# Editing a minibinder against centrosomal protein of 44 kDa

The target is centrosomal protein of 44 kDa from Panpulmonata, possibly a single domain of it.

Target sequence: MATGDIKNNIKQLQHELKAAKYPETIDVDGLVNGSPKAYLGIYHYLFTQYSTNFNTDITNSNNELYGKSDMRFMEAVYKILRDMFDYKPQINREQFFSSGYVERKVIMATDILRLVRSAYKPPKSSTFKVAITKEDKKISQKVSISNHN

Starting minibinder: SEQARLIRRLRALEAQMKRLHEVIQRLRRRLARLEAQGRSPEVRREIAETLERIAEYRRQYREVYRRAAEVSEKLLAVMAAQ

Predicted starting complex, target first:
């Protein structure tokens, strides 16, 4: 449901991104201008990095996000939303990649964040993981000449 | 046509990304098996080697993705000009 209050819609989206532990600086200008790139950054995080359990469920539902460029990535996102969440977006893929539909894009991103966050918990800091990770990083740093990842 | 050529280029780059992803996933499964074997010096060396291989394939994946993003921008521009 479009409200016509873009400022409030952006505030809600920013709140959901913070709650999801979005790790990048929020590109507010891109979001307000309907930039597909700004929204793609959100969806890449949410669908590939937000939750290991979510990634496992995506794979088990016969969906795939890797090896896809932007247009095919969003096609897969739309299929995941339909298959796993029974969610009907206000805009289609072609409209997503246009420069318009700003209010609908913001509302859609907020809705999707809420759907995923209600089903999957965000990353949490863990004292146990930190201890294990430090030892593994030390070993990787001794051998790796670039990125150990 | 220009559009058809760009689509074929994009599909080739996507196939390359998919192959790189499959190698990375195989290495991640190997890493999980090694981590279950404990912390002997030999196992730690194999973990470090596996992590280094994963990092190299992730770098290659990022480069191919960058090239695919360039092609995708061109394709969107061609489609918008219709």
């Amino acid at each position: 449901m479009a409200t016509g209050d873009i400022k409030n819609n952006i505030k809600q989206l920013q709140h959901e991104l913070k709650a999801a532990k979005y790790p990048e600086t929020i590109d507010v200008d891109g979001l307000v201008n309907g930039s597909p790139k700004a929204y793609l950054g959100i969806y890449h995080y949410l669908f590939t990095q937000y939750s290991t359990n979510f990634n496992t469920d995506i794979t088990n539902s016969n969906n795939e996000l890797y090896g896809k460029s932007d247009m095919r990535f969003m096609e897969a996102v739309y299929k995941i939303l339909r298959d796993m969440f029974d969610y009907k977006p206000q805009i289609n893929r072609e409209q997503f990649f246009s420069s318009g539909y700003v209010e609908r894009k913001v509302i859609m991103a907020t809705d999707i964040l809420r759907l995923v966050r209600s089903a999957y918990k965000p990353p949490k800091s863990s004292t146990f993981k930190v201890a294990i990770t430090k030892e593994d990083k030390k070993i990787s740093q001794k051998v790796s000449i670039s990125n150990h990842n | 046509s220009e559009q058809a050529r760009l689509i074929r280029r994009l599909r080739a780059l996507e196939a390359q990304m998919k192959r790189l992803h499959e190698v990375i996933q195989r290495l991640r499964r190997r890493l999980a098996r090694l981590e279950a074997q404990g912390r002997s010096p030999e196992v730690r060396r194999e973990i470090a080697e596996t992590l280094e291989r994963i990092a190299e394939y992730r770098r290659q994946y990022r480069e191919v993705y960058r090239r695919a993003a360039e092609v995708s921008e061109k394709l969107l521009a061609v489609m918008a000009a219709q």

All structures and binding effects here are computed, not measured.

## 1. What does R39D+Y61L do?

The binder's loop residue Arg39 has no lasting target contact, while Tyr61, on its second helix, hydrogen-bonds to the backbone of target Gly67. The candidate underperforms the starting baseline in silico and cannot be placed reliably. Leucine cannot make that bond, though the charge reversal may also matter.

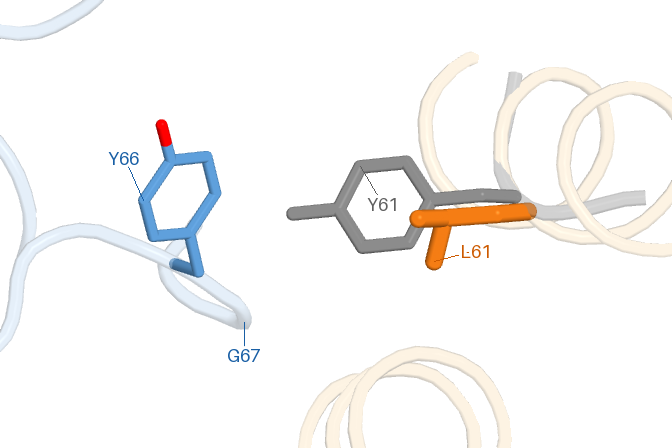
Y61L overlaid on the earlier pose by target Tyr66 and Gly67, with the old side chain gray, the new one orange and target residues blue. Each close-up shows one of several predicted models, with close polar atoms joined by dashes; the description keeps to bonds found in a majority of the models.

## 2. How does R58I+Y61F fare?

Binder Arg58 has no stable partner, and Tyr61 bonds to target Gly67. The pair is predicted to be damaging, leaving the pose uncertain. Phenylalanine keeps the ring but lacks the hydroxyl, a plausible cause that cannot be separated from R58I.

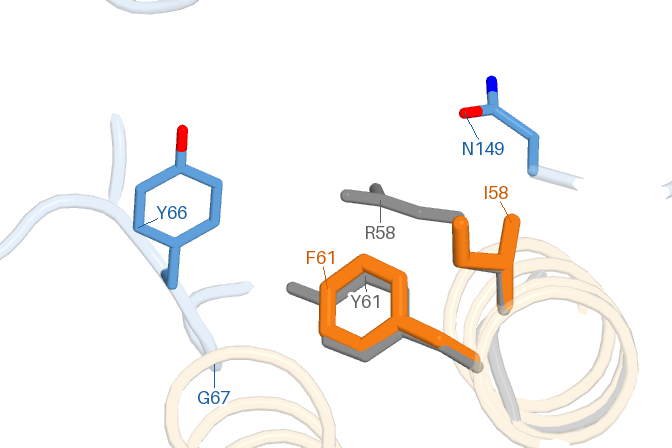
R58I+Y61F overlaid on the earlier pose, with target Tyr66, Gly67 and Asn149.

## 3. What happens with R44L?

Arg44, on the binder's second helix, makes no consistent target contact. The edit is predicted to be tolerated, and the baseline stays. In a shifted pose, binder Leu44 and Arg39 meet target Asp136, the latter through a salt bridge, while binder Leu76 leaves target Phe97. These changes may offset each other.

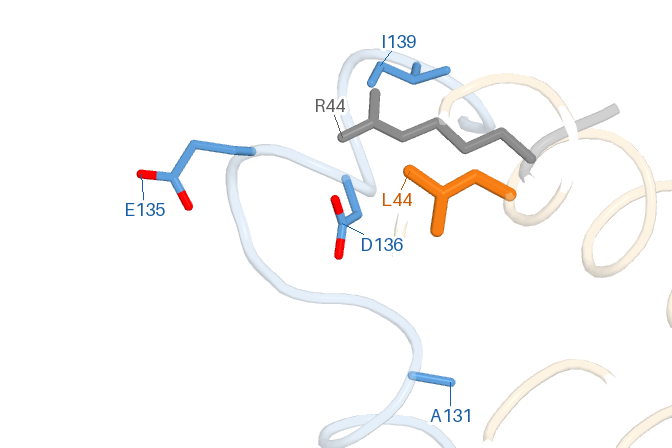
R44L with target Ala131, Glu135, Asp136 and Ile139.

## 4. What is the effect of M17L?

Met17, on the binder's first helix, rests against target Gly67. The modelled interface deteriorates, with no dependable pose. Flexible, unbranched methionine may fit against this loop's backbone in a way leucine cannot.

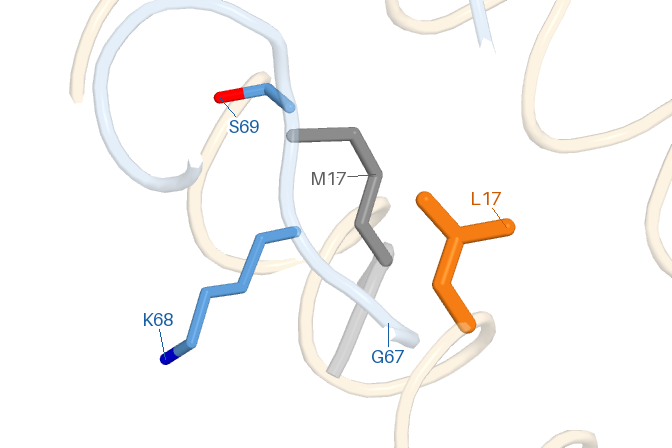
M17L beside target Gly67, Lys68 and Ser69.

## 5. Where does E14S+L75I lead?

Binder Glu14 lies along target residues Gly67 to Ser69, hydrogen-bonds to Ser69 and forms a salt bridge with Arg72. Binder Leu75 touches target Met71. This candidate underperforms in silico, and its placement is unclear. Serine is uncharged and probably too short to replace glutamate, although L75I may contribute.

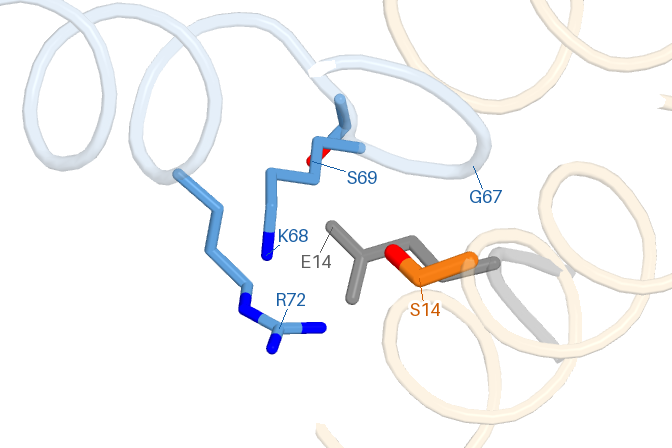
E14S overlaid on the earlier pose, with target Gly67, Lys68, Ser69 and Arg72.

## 6. How does L51I+R62S compare?

On the binder's second helix, Leu51 grazes target Asp136 and Arg62 grazes target Asn147. The candidate ties with the baseline in silico and is not kept. The pose moves and neither new residue holds a contact, suggesting that the old ones contributed little.

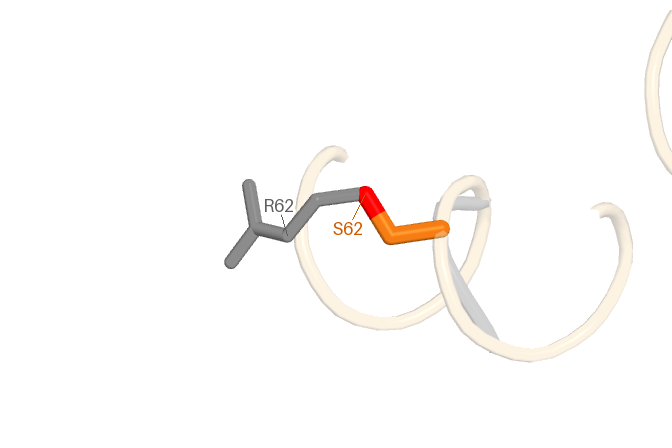
R62S with the old binder overlaid on the new pose and no target residue near enough to draw.

## 7. What follows from L10N+H21M?

On the binder's first helix, Leu10 sits against target Ser69 and His21 against target Tyr66. The edits are predicted to be damaging, and no trustworthy pose emerges. Losing either leucine's nonpolar surface or histidine's ring could be responsible.

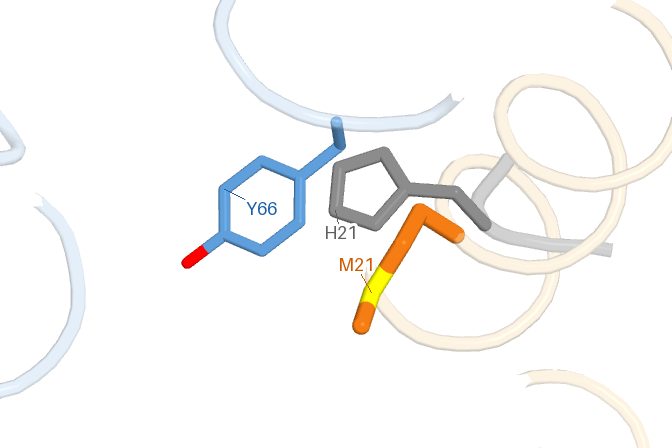
H21M overlaid on the earlier pose beside target Tyr66.

## 8. What does L51F+R62A do?

Binder Leu51 and Arg62 only brush target Asp136 and Asn147, respectively. The candidate outperforms in silico and becomes the baseline. The pose shifts: binder Phe51 skims target Ala131 and Asp136, Ala62 meets target Val143, and Ile24 reaches target Asn149. Small, nonpolar alanine may suit the valine, but neither edit is tested alone.

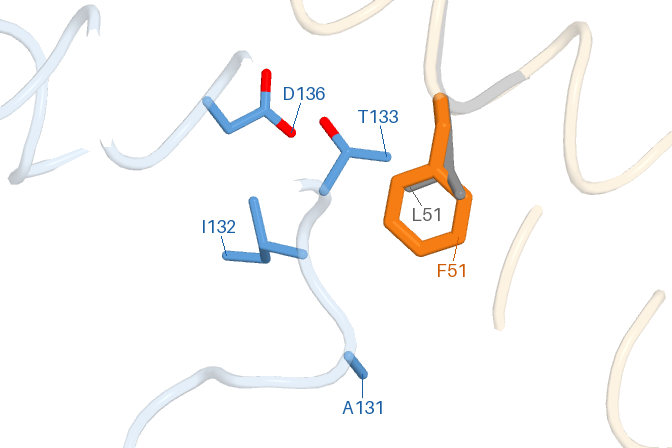
L51F with the old binder overlaid on the new pose, near target Ala131, Ile132, Thr133 and Asp136.

## 9. What comes of R59N+L76F?

In this baseline, binder Arg59 forms a salt bridge with target Glu135 and touches Ile139, while binder Leu76 nestles against target Met71 and Phe97. The modelled interface deteriorates and the pose becomes doubtful. Asparagine gives up the charge pairing, and phenylalanine may crowd the hydrophobic patch.

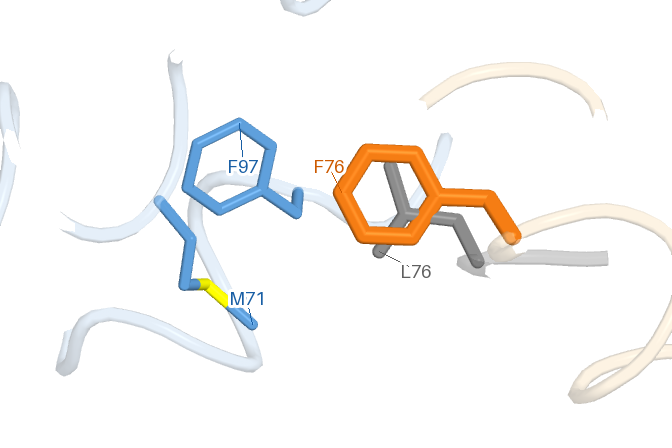
L76F with target Met71 and Phe97.

## 10. How does E14Y fare?

Binder Glu14 contacts target Lys68, hydrogen-bonds to the backbone and side chain of Ser69, and pairs with Arg72. This edit is predicted to be severely damaging, with no reliable placement. Like serine, tyrosine lacks the negative charge, and its bulk probably fits the loop poorly.

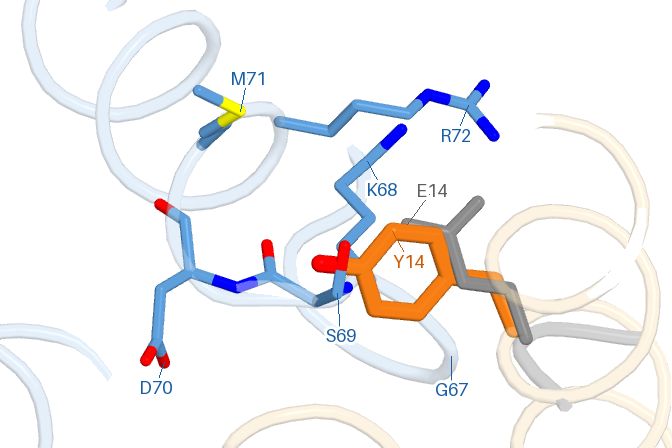
E14Y overlaid on the earlier pose, with target Gly67 through Arg72.

## 11. What happens with R58M+L76W?

Binder Arg58 now forms a salt bridge with target Asp136 and bonds to the backbone of Asn149. Binder Leu76 touches target Met71 and Phe97. The candidate underperforms in silico without settling into a clear pose. Another aromatic at position 76 may be too large, though methionine also forfeits arginine's polar contacts.

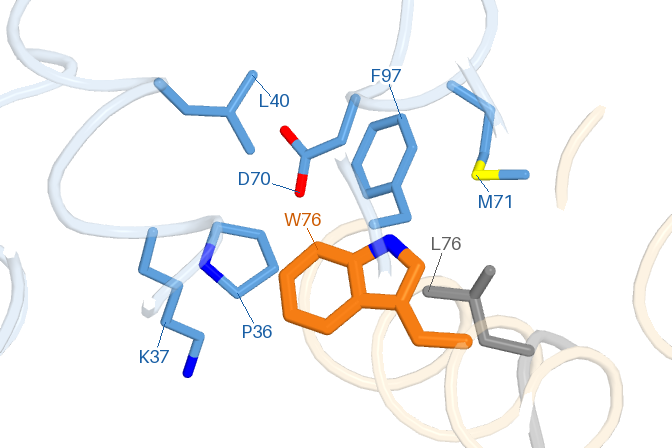
L76W with target residues including Lys37, Leu40, Met71 and Phe97.

## 12. What is the effect of F51L+R58K?

Binder Phe51 lightly touches target Ala131 and Asp136, while Arg58 bonds to target Asp136 and Asn149. The pair is predicted to be tolerated but is not carried forward. Neither new residue keeps a partner, and as the pose shifts, binder Glu14 gains target Gly67 and Ile24 loses target Asn149. Arg58's bonds therefore look dispensable.

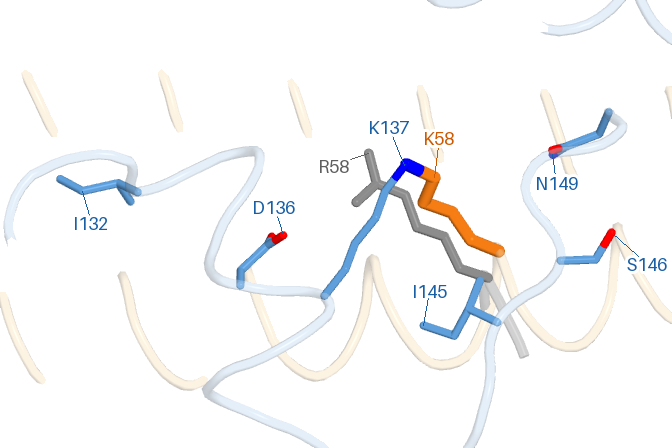
R58K with target residues including Asp136, Lys137 and Asn149.

## 13. Where does R59V+Y61S lead?

Binder Arg59 engages target Glu135 and Ile139, while Tyr61 bonds to target Gly67 and leans on Asn149. The modelled interface deteriorates sharply, leaving no credible pose. Serine's hydroxyl probably cannot reach as far as tyrosine's, and valine cannot form the salt bridge. Either loss could matter.

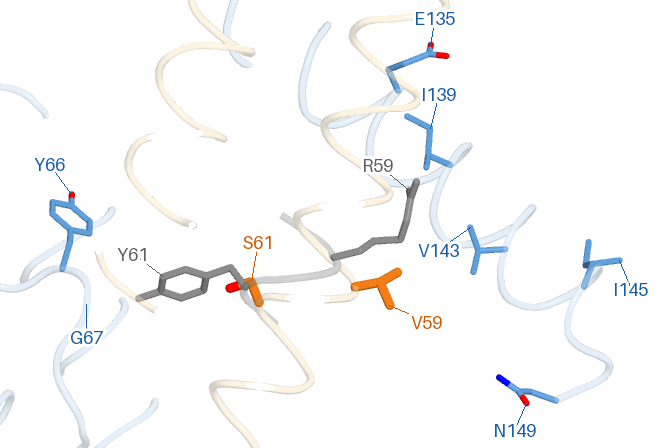
R59V+Y61S with target residues including Gly67, Glu135, Ile139 and Asn149.

## 14. How does H21S+M79L compare?

Binder His21 lies against target Tyr66 and hydrogen-bonds to Asn149, while Met79, near the binder's end, touches target Met71. The candidate underperforms by a wide margin in silico, and its position is unresolved. Both replacements shorten a contacting side chain, possibly leaving gaps.

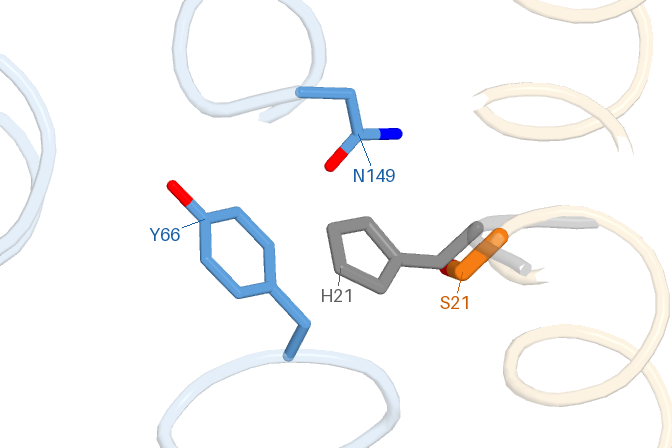
H21S overlaid on the earlier pose, with target Tyr66 and Asn149.

## 15. What follows from M17L+Y65S?

Binder Met17 covers target Gly67 and Lys68, and Tyr65 hydrogen-bonds to target Asp70 and touches Ile145. The predicted damage is large, with no secure pose. M17L is already unfavorable alone in the starting design, and shortening Tyr65 probably adds to the cost.

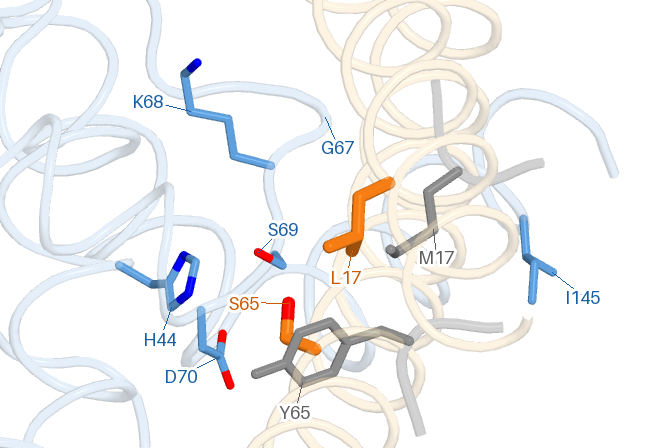
M17L+Y65S with target residues including His44, Gly67, Lys68, Asp70 and Ile145.

## 16. What does A55I do?

Ala55, on the binder's second helix, makes glancing contact with target Asp136 and Ile139. The candidate underperforms in silico and cannot be positioned with confidence. Branched isoleucine may need more room than is available, and it suits a helix less well than alanine.

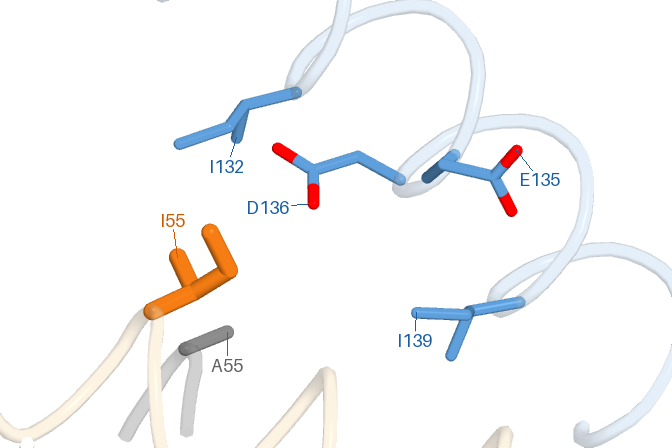
A55I with target Ile132, Glu135, Asp136 and Ile139.

## 17. What comes of I24T+F51L?

Ile24, on the binder's first helix, rests on target Asn149, while binder Phe51 skims target Ala131 and Asp136. The modelled interface improves, making this the baseline. Thr24 has no regular partner, but in the shifted pose Leu51 meets target Phe128. Binder Glu14 gains target Gly67, Arg58 gains target Glu135, and Tyr61 trades target Asn149 for Ile139. The repositioning may explain the gain, which neither edit can claim alone.

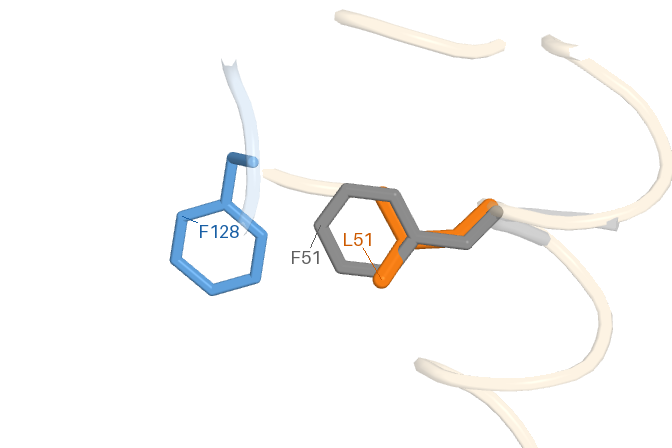
F51L with the old binder overlaid on the new pose, beside target Phe128.

## 18. How does S72T fare?

Ser72, on the binder's second helix, only just reaches target Ser69 and Asp70. The edit is predicted to be strongly advantageous and is kept. Thr72 fits against target Met71, which binder Leu75 releases, and binder Tyr65 settles against target Asp70. Threonine's extra methyl group probably gives the methionine a nonpolar surface that serine lacks.

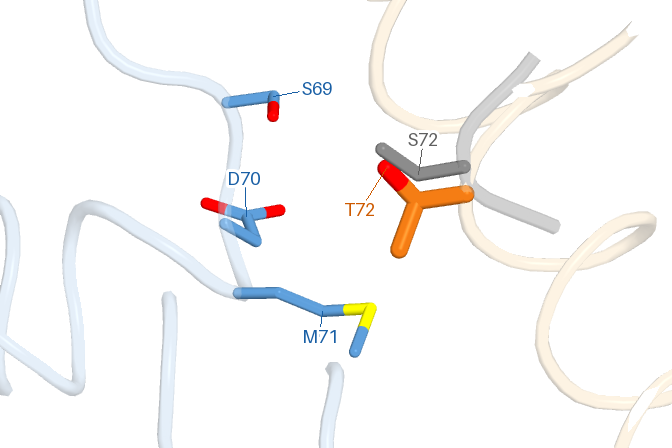
S72T with target Ser69, Asp70 and Met71.

## What does this target want from a binder?

The best design carries I24T+R62A+S72T, with position 51 back to leucine. It far outperforms the start in silico, and its interface is predicted with confidence.

Final minibinder: SEQARLIRRLRALEAQMKRLHEVTQRLRRRLARLEAQGRSPEVRREIAETLERIAEYRRQYAEVYRRAAEVTEKLLAVMAAQ

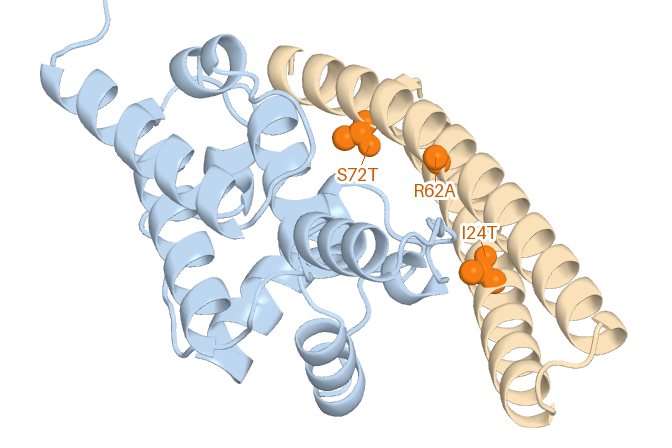
The final complex, with the target pale blue, the binder pale orange and side chains that differ from the start as orange spheres.

The predictions favor a binder that grips the target's Tyr66 to Ser69 loop and the helical residues nearby. On the binder's first helix, they favor acidic Glu14 for target Ser69 and Arg72, and flexible Met17 over target Gly67 and Lys68. Binder Leu10 and His21 flank these with nonpolar and ring contacts to target Ser69 and Tyr66.

On the second helix, they favor long hydrogen-bonding aromatics: Tyr61 for the target's Gly67 backbone, and Tyr65 for its His44 and Asp70. Small, methyl-bearing Thr72 and flexible Met79 meet target Met71, while aliphatic Leu76 meets target Phe97. Contacts with the target's Phe128 to Asn149 stretch come and go, and none features in the final interface.

The clearest edits to avoid are tyrosine at binder position 14, leucine at 17 and isoleucine at 55. The predictions also disfavor replacing His21, Tyr61 or Tyr65 and putting an aromatic at 76, although that evidence comes only from paired edits.